Designing a nanobody against HxcR

A glutamate on a helix, flanked by arginines and bordered by hydrophobic side chains, is the landmark of this site on HxcR, a putative bacterial type II secretion protein. The structures and binding effects here are all model predictions, and experiments might show something different.

Target sequence, possibly one domain of the protein: MLATLHTNDAVSAVNRLIDMGVEPFLLASSMLGVLAQRLVRRLCNQCKEEDPTAPGTWRPVGCPACNQTGYSGRTGIHELFCIDDDIRTLIHQGAGEQALRASAAKAGMFSLREDGERWIRSGATAPEEILRVTRDA

Starting nanobody: QVKLQESGGGLVQPGESLTLSCAVSVRGPTPYREGWYRQAPGKQREMVASIFSDGYTEYLDSVKGRFTVSRDNTKNTVKLQMNSLKPEDTAIYYCNARGFSGDAYSQYWGQGTQVTVSS

This is the structural model for those sequences.
């Protein structure tokens, strides 16, 4: 089953479902994972500039090709929260969001902001775009 | 927030090795990008090596094959192994970190450690 839910990130969806009355036992036994996605604008390749105060990071400028916005196109950042056996145990025990996130991070989950770092590293987007879509996360 | 302290600099002969260490003290999320920059007298600061939390690394072309950056997550340190040192590697070496912190994308610097390779 694939369903959508409004949450700040993938990990908070579990507690949102519990708050909506779903039994923790049912979540732990039936849920495979949660995917959160946000879209960020891509930097305009014609005018973007490397930030002189933070080499390896790029910033928007603005030119006729991008209608002076500094951006052209979009790309996704994702957080995939996989419900493994450790997470199932934590959900069954009523663990809080911080404990769930810590377990997932230990298993290799990237947060939305961490996933966005690869786009910053490649020059595809700017840090302010990641901040804009993750401010409450 | 993040405090960075370098150690391991010194005076060496050409062809010798040094290991630089950077102690990373964090209140909050661990920075995604950590690494080393250097600045020789009269020159601009340049990236030497970076290590990312996903294991990706980057190197300045002139140090590839000679320098290795690594992270010890148990001691929370970033190390730079510098082999086959040359006089042109003489510089102040700075530890650097970058990452999201609250509502900002922040950058942190250490105080620097001098590496001198005698000519």
């Amino acid at each position: 089953m694939l369903a959508t839910l409004h949450t700040n990130d993938a990990v908070s969806a579990v507690n949102r479902l519990i708050d909506m009355g779903v039994e923790p036992f049912l979540l732990a036994s039936s849920m495979l994972g949660v995917l959160a996605q946000r879209l960020v604008r891509r930097l305009c390749n014609q005018c973007k500039e490397e930030d002189p105060t933070a080499p390896g990071t790029w910033r928007p400028v603005g030119c006729p090709a991008c209608n002076q916005t500094g951006y052209s196109g979009r790309t996704g950042i994702h957080e995939l929260f996989c419900i493994d056996d450790d997470i199932r145990t934590l959900i069954h025990q009523g663990a809080g969001e911080q404990a769930l996130r810590a377990s997932a991070a230990k298993a290799g989950m990237f947060s939305l902001r961490e996933d966005g770092e690869r786009w910053i590293r490649s020059g595809a987007t700017a840090p302010e775009e990641i901040l804009r879509v993750t401010r409450d996360a | 927030q993040v405090k960075l302290q370098e150690s391991g600099g010194g005076l060496v002969q050409p062809g010798e090795s040094l290991t630089l260490s950077c102690a990373v003290s964090v209140r909050g999320p661990t920075p995604y990008r950590e690494g080393w920059y250097r600045q020789a007298p009269g020159k601009q600061r340049e990236m030497v090596a970076s290590i990312f939390s996903d294991g990706y690394t980057e190197y300045l072309d002139s140090v590839k094959g000679r320098f290795t950056v690594s992270r010890d997550n148990t001691k929370n340190t970033v190390k730079l192994q510098m082999n086959s040192l040359k006089p042109e590697d003489t510089a102040i070496y700075y530890c650097n970190a970058r990452g999201f912190s609250g509502d900002a994308y922040s950058q942190y610097w250490g105080q620097g450690t001098q590496v001198t390779v005698s000519s």

Residues are numbered sequentially along each chain, with no antibody numbering scheme. The landmark is the target's Glu117. Every mutation is in the binder, and each mutant is compared with the baseline, the best design so far.

Should we expect G102S to leave binding intact, or change it?

Result: Change it, for the worse, according to the prediction. Gly102 in the binder's CDR3 hydrogen-bonds through its backbone to the target's Arg113. Serine keeps that bond, so the contacts do not explain the decline. The loop may prefer a backbone shape that glycine adopts more easily.

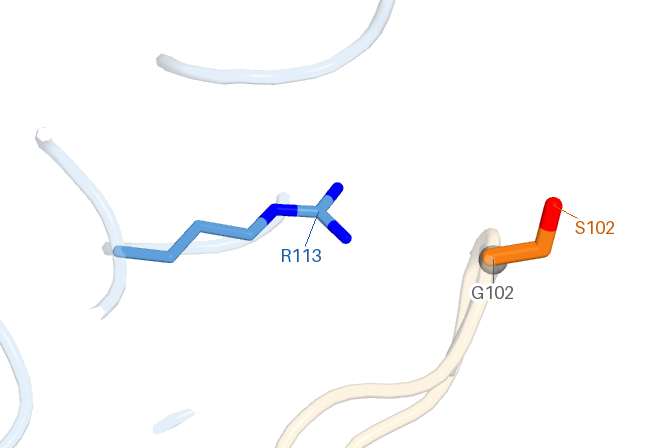
G102S beside the target's Arg113, with the old residue in gray, the new in orange and the target in blue. Each close-up shows one of several predicted models, with close polar atoms joined by dashes; the text follows the consensus of the predictions, so the two can differ.

If Y56S, F100Y and G102S were adopted together, would they be worth keeping?

Result: No, predicted binding declines sharply. In the baseline, Tyr56 in CDR2 rests on the target's Arg121, while Phe100 in CDR3 nestles among the target's Arg113, Glu117, Ile120, Pro127, Ile130 and Leu131. The mutant has no reliable docked position. A hydroxyl at 100 may be unwelcome in such greasy surroundings, but G102S is already unfavorable alone and Y56S removes a ring, so the blame cannot be assigned.

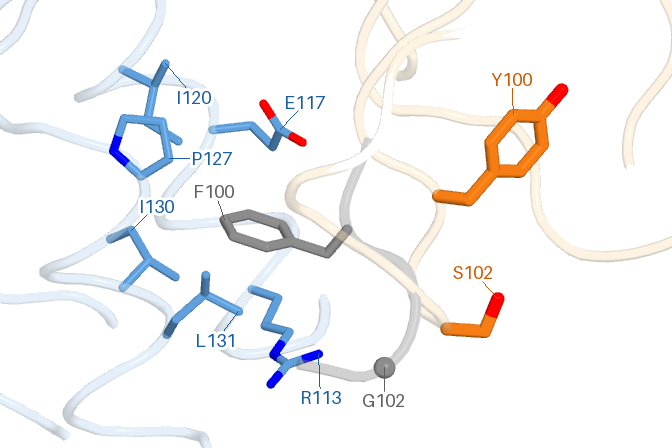
F100Y and G102S laid onto the baseline pose, with the target's Arg113, Glu117, Ile120, Pro127, Ile130 and Leu131.

Is the D54N mutant predicted to bind more tightly or more loosely than the baseline?

Result: Neither; it is modelled to bind about as well. Asp54 in CDR2 touches the target's Phe110 and forms a salt bridge with its Arg121. Neutral asparagine gives up the bridge, and the binder shifts. Asn54 lies against the target's Ala105, Gly108 and Phe110 and hydrogen-bonds to the backbone of Gly108 and Met109.

Elsewhere, the binder's Tyr32 leaves the target's Glu117, Tyr56 leaves Arg121, and Phe52 moves from Arg121 to Phe110. The binder's Arg33 gains a salt bridge with Glu117 but comes close to the like-charged Arg121. Gains and losses apparently cancel, and Asp54 stays.

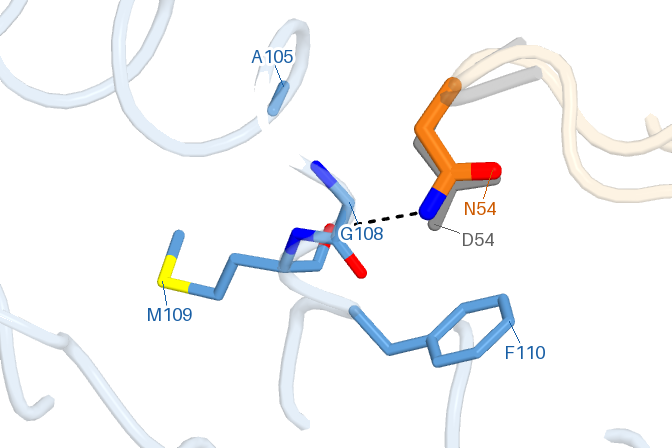
D54N with the old binder laid onto the new pose, beside the target's Ala105, Gly108, Met109 and Phe110.

Should we expect Y32G to preserve binding, or alter it?

Result: Alter it, with a large predicted loss. Tyr32 in CDR1 lies against the target's Glu117, and with glycine there the model cannot place the binder confidently. Glycine removes the whole side chain and loosens the backbone, so the ring probably supplies contact surface, loop support or both.

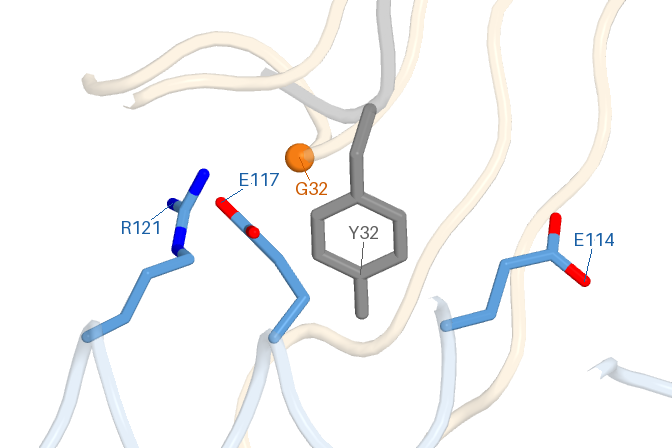
Y32G near the target's Glu114, Glu117 and Arg121.

Would Y56K, Y105F and Q107P be worth adopting as a set?

Result: No, computed binding falls steeply. In the baseline's CDR3, Tyr105 hydrogen-bonds to the target's Glu117 and packs against Glu117, Ile120 and Pro127, while Gln107 hydrogen-bonds to the backbone of the target's Thr53. Phenylalanine and proline lack the side-chain groups for these bonds, and Lys56 would put a positive charge near the target's Arg121. Any of these could explain why no dependable pose emerges.

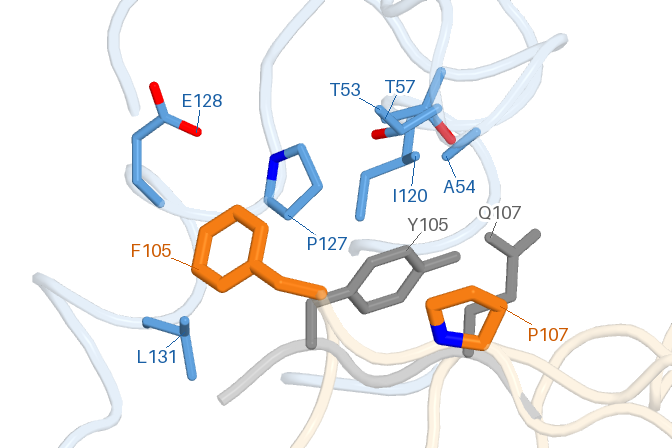
Y105F and Q107P laid onto the baseline pose, with the target's Thr53, Ala54, Thr57, Ile120, Pro127, Glu128 and Leu131.

Does the model have Y32K binding more tightly or more loosely than the baseline?

Result: Far more loosely, in the prediction. Lysine might seem a natural partner for the target's Glu117, but replacing the ring that rests there leaves the binder without a convincing pose. Taken with Y32G, this suggests that position 32 needs a broad, firm side chain, and that an opposite charge is no substitute.

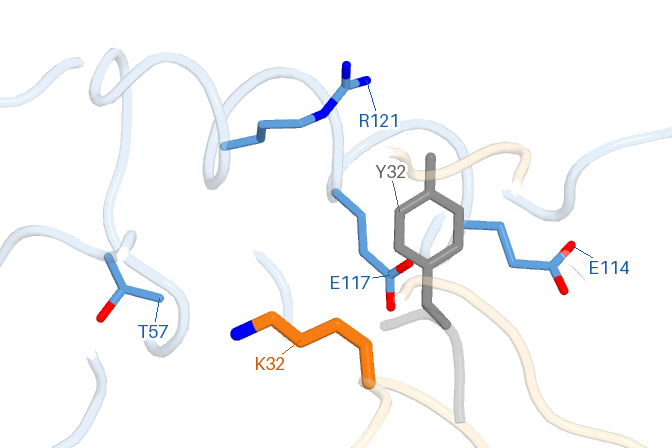
Y32K near the target's Thr57, Glu114, Glu117 and Arg121.

Should we expect binding to stay as it is with Y105S, or change?

Result: Change, and greatly for the worse in the model. Serine keeps a hydroxyl, but it is probably too short to reach the target's Glu117 or cover Ile120 and Pro127 as tyrosine does. The mutant's placement becomes uncertain. This single mutation shows that Tyr105 matters, though it does not separate the ring's contribution from the hydrogen bond's.

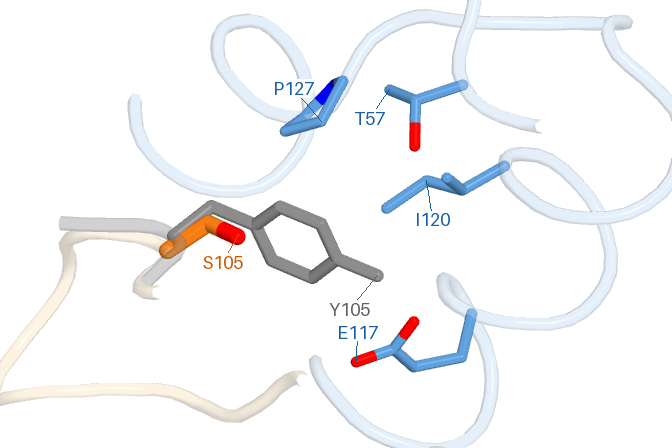
Y105S laid onto the baseline pose, with the target's Thr57, Glu117, Ile120 and Pro127.

If Y56W, F100L and Y105V were adopted, would they earn their place?

Result: No, predicted binding drops heavily, and no trustworthy pose is found. Leucine and valine remain hydrophobic but offer less surface than the rings they replace against the target's Ile120 and Pro127. Valine also cannot hydrogen-bond to Glu117, and tryptophan adds bulk beside the target's Arg121. Hydrophobicity alone may be insufficient in CDR3, although the three effects are entangled.

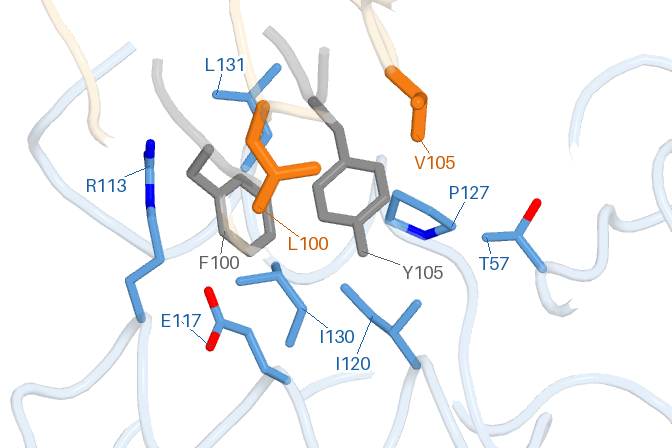
F100L and Y105V with the target's Thr57, Arg113, Glu117, Ile120, Pro127, Ile130 and Leu131.

Is D54S expected to bind more tightly or more loosely than the baseline?

Result: More loosely, by the model's estimate. Ser54 loses the salt bridge to the target's Arg121 and the contact with Phe110, touching only Gly108. The binder shifts much as with D54N: its Arg33 pairs with Glu117 while nearing Arg121, Phe52 moves to Phe110, and Tyr56 leaves Arg121. The binder's Arg98 also comes off the target's Ala54. Serine makes neither of asparagine's bonds to the target backbone, which may be why the lost bridge goes uncompensated.

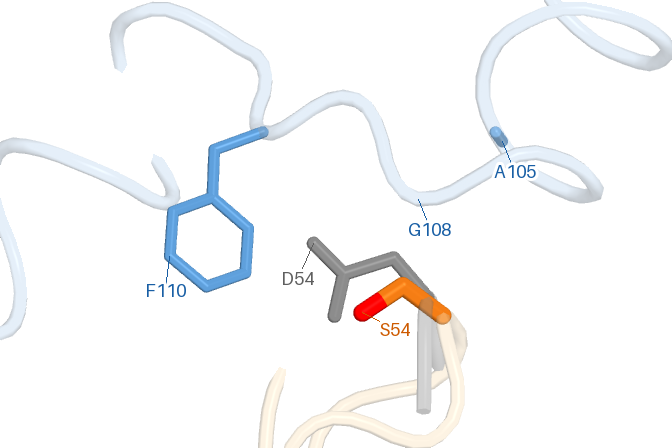
D54S with the old binder laid onto the new pose, beside the target's Ala105, Gly108 and Phe110.

Should we expect Y56P to leave binding intact, or change it?

Result: Change it, for the better, in the prediction, and this mutant becomes the baseline. Proline touches the target's Arg121 just as tyrosine does, while the binder's Phe100 loses its contact with Pro127. These contacts do not account for the gain. Proline restricts the backbone and might hold CDR2 in a useful shape; at any rate, position 56 does not need an aromatic ring.

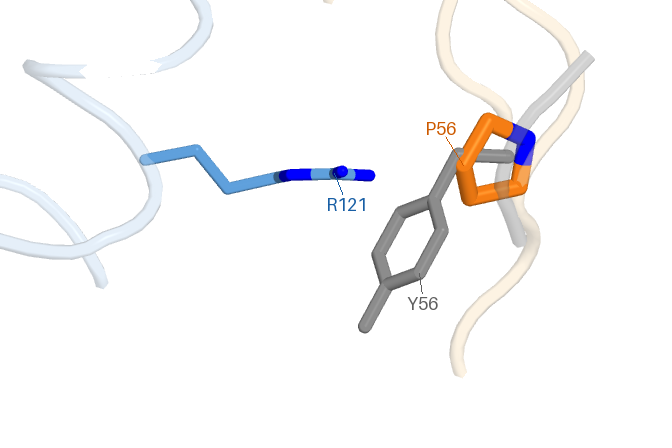
Y56P beside the target's Arg121.

If Y32F, G99K and D103R were added, would they be worth keeping?

Result: Yes, predicted binding improves, and all three join Pro56 in the new baseline. Where Tyr32 meets only the target's Glu117, Phe32 also reaches Phe110 and Glu114. In CDR3, Gly99 grazes Glu117, whereas Lys99 has no stable contact with the target. Asp103 rests on the target's Arg135 and forms a backbone hydrogen bond with it, whereas Arg103 only brushes Leu131 and Asp136.

Elsewhere, the binder's Asp54 gains contact with the target's Arg118, Pro56 leaves Arg121, and Arg33 loses a hydrogen bond to the backbone of the target's Pro55. The wider packing of Phe32 is a plausible source of the gain and fits the poor showing of glycine and lysine there, but no mutant isolates it.

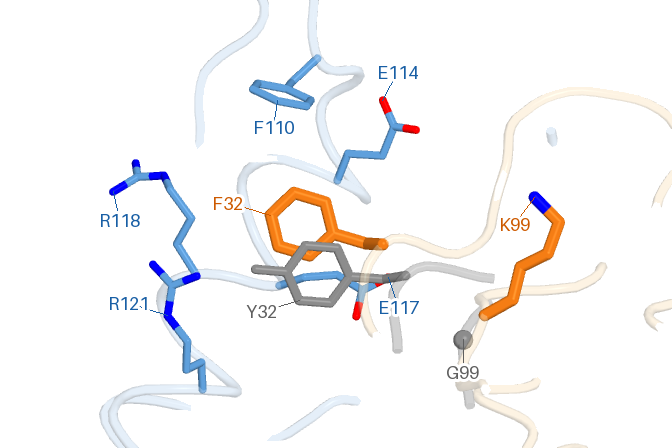
Y32F and G99K with the target's Phe110, Glu114, Glu117, Arg118 and Arg121.

Is a mutant with K99S, F100W and R103D predicted to bind more tightly or more loosely than this baseline?

Result: Much more loosely, with no well-defined pose in the model. Lys99 and Arg103 have little direct contact to lose, and aspartate at 103 is compatible with earlier baselines. Suspicion therefore falls on tryptophan, which may be too large for the space Phe100 fills by the target's Ile120, Ile130 and Leu131. The other two mutations could still contribute through charge or loop shape.

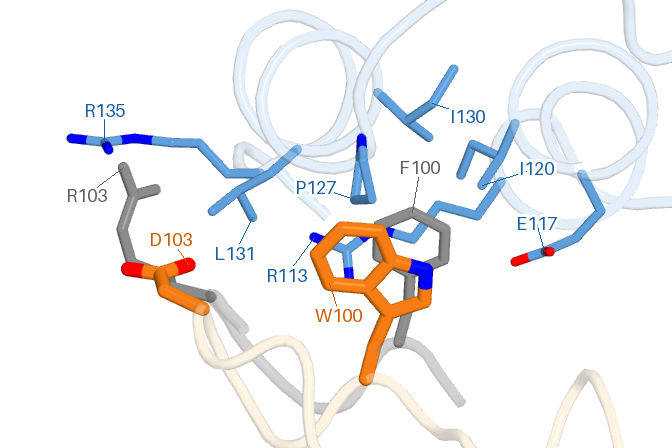
F100W and R103D with the target's Arg113, Glu117, Ile120, Pro127, Ile130, Leu131 and Arg135.

Should we expect F32K, F52W and Q107S together to preserve binding, or alter it?

Result: Alter it, with a severe predicted loss and no credible placement. Lysine removes the ring that spans the target's Phe110, Glu114 and Glu117, echoing Y32K, and that may be explanation enough. Tryptophan also enlarges the CDR2 ring resting on the target's Arg121, and Ser107 may fall short of its Thr53, but neither can be judged separately.

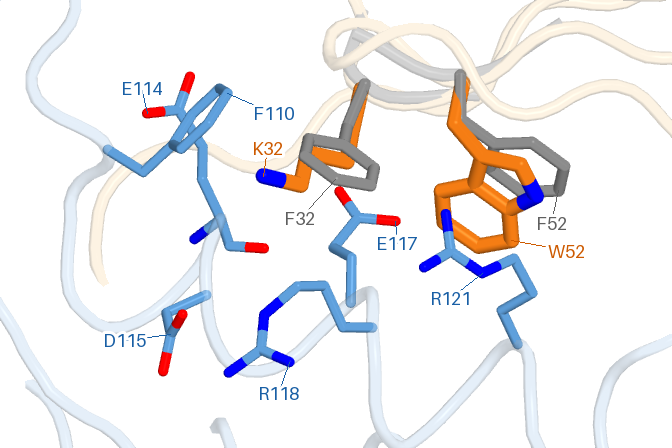
F32K and F52W laid onto the baseline pose, with the target's Phe110, Glu114, Asp115, Glu117, Arg118 and Arg121.

Would F52K, R98V and Q107K be worth adopting?

Result: No, computed binding declines drastically, and the pose is unresolved. In the baseline, Arg98 of CDR3 lies on the target's Ala54 and hydrogen-bonds to Thr57 and the backbone of Pro55, while Gln107 holds the same loop at Thr53. Valine's side chain cannot form such bonds, and lysine may not reproduce glutamine's. Lys52 would meanwhile face a like charge in the target's Arg121. The individual costs remain unknown.

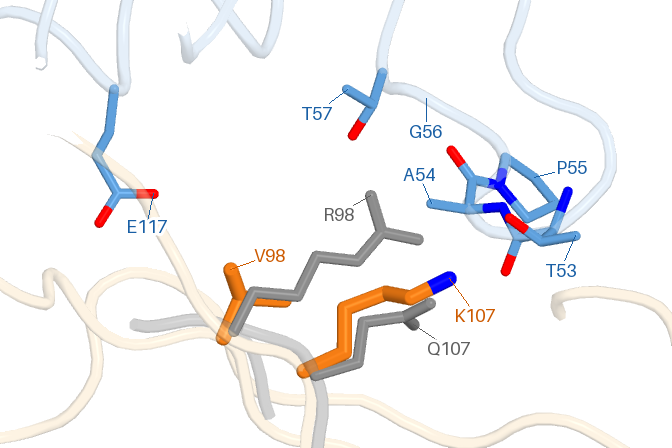
R98V and Q107K laid onto the baseline pose, with the target's Thr53, Ala54, Pro55, Gly56, Thr57 and Glu117.

Does the model have R98S, G102S and Y105P binding more tightly or more loosely than the baseline?

Result: Far more loosely, as predicted in a shifted pose. Ser98 only skims the target's Ala54, without arginine's hydrogen bonds. Ser102 loses the bond to the target's Arg113 and sits lightly against Leu131 and Arg135. Pro105 touches the target's Pro127, Glu128 and Leu131 but gives up Glu117 and Ile120.

The binder's Phe32 also leaves Phe110 and Glu114, and its Asp54 leaves Arg118. New contacts, from the binder's Arg33 and Met47 to the target's Pro55 and from its Ser53 to Glu117, apparently cannot offset losing several CDR3 anchors at once.

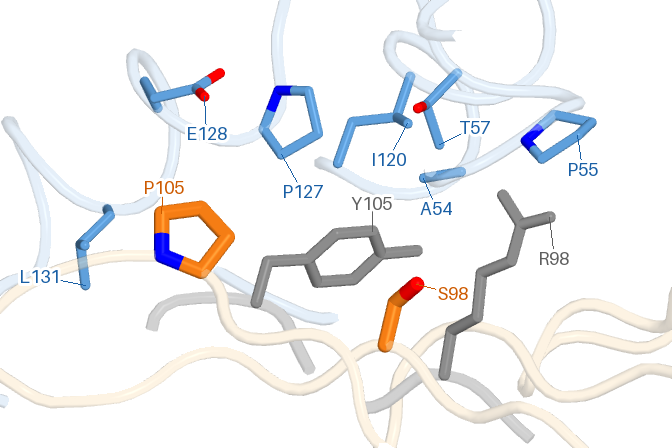
Y105P and R98S with the target's Ala54, Pro55, Thr57, Ile120, Pro127, Glu128 and Leu131.

The best design overall carries Y32F, Y56P, G99K and D103R. It has a confidently modelled interface and is predicted to bind far better than the starting nanobody.

Final sequence: QVKLQESGGGLVQPGESLTLSCAVSVRGPTPFREGWYRQAPGKQREMVASIFSDGPTEYLDSVKGRFTVSRDNTKNTVKLQMNSLKPEDTAIYYCNARKFSGRAYSQYWGQGTQVTVSS

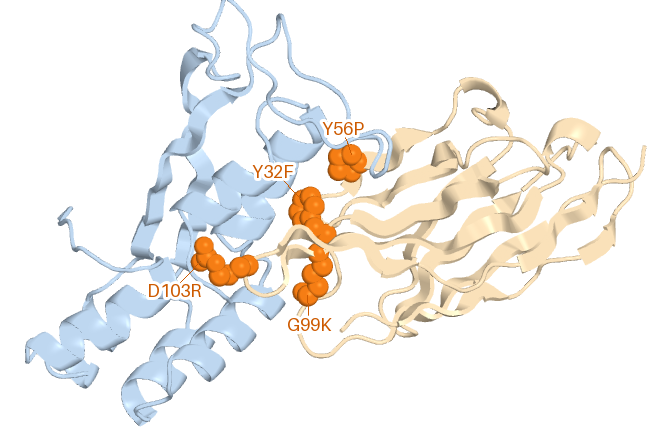
The final complex, with the target in pale blue, the binder in pale orange and the side chains that differ from the start as orange spheres.

For this target, the predictions favor aromatic rings gathered around its Glu117. The binder's position 32 suits a ring, with phenylalanine reaching the target's Phe110 and Glu114 as well. Tyrosine at 105 both bonds to Glu117 and covers Ile120 and Pro127. Phenylalanine at 100 fills the adjoining hydrophobic patch, and every mutant replacing it fares poorly, though always with other mutations present.

Around this core, the modelled binder holds the target's Arg121 with Phe52 and Asp54, and asparagine at 54 does about as well in a shifted pose. Proline is favored at 56 and glycine at 102. The long polar side chains of Arg98 and Gln107 secure the target loop from Thr53 to Thr57, although neither is tested alone, and Lys99 and Arg103 are supported only alongside Phe32. The predictions argue against glycine or lysine at 32, against serine at 54, 102 or 105, and against giving up several CDR3 contacts together.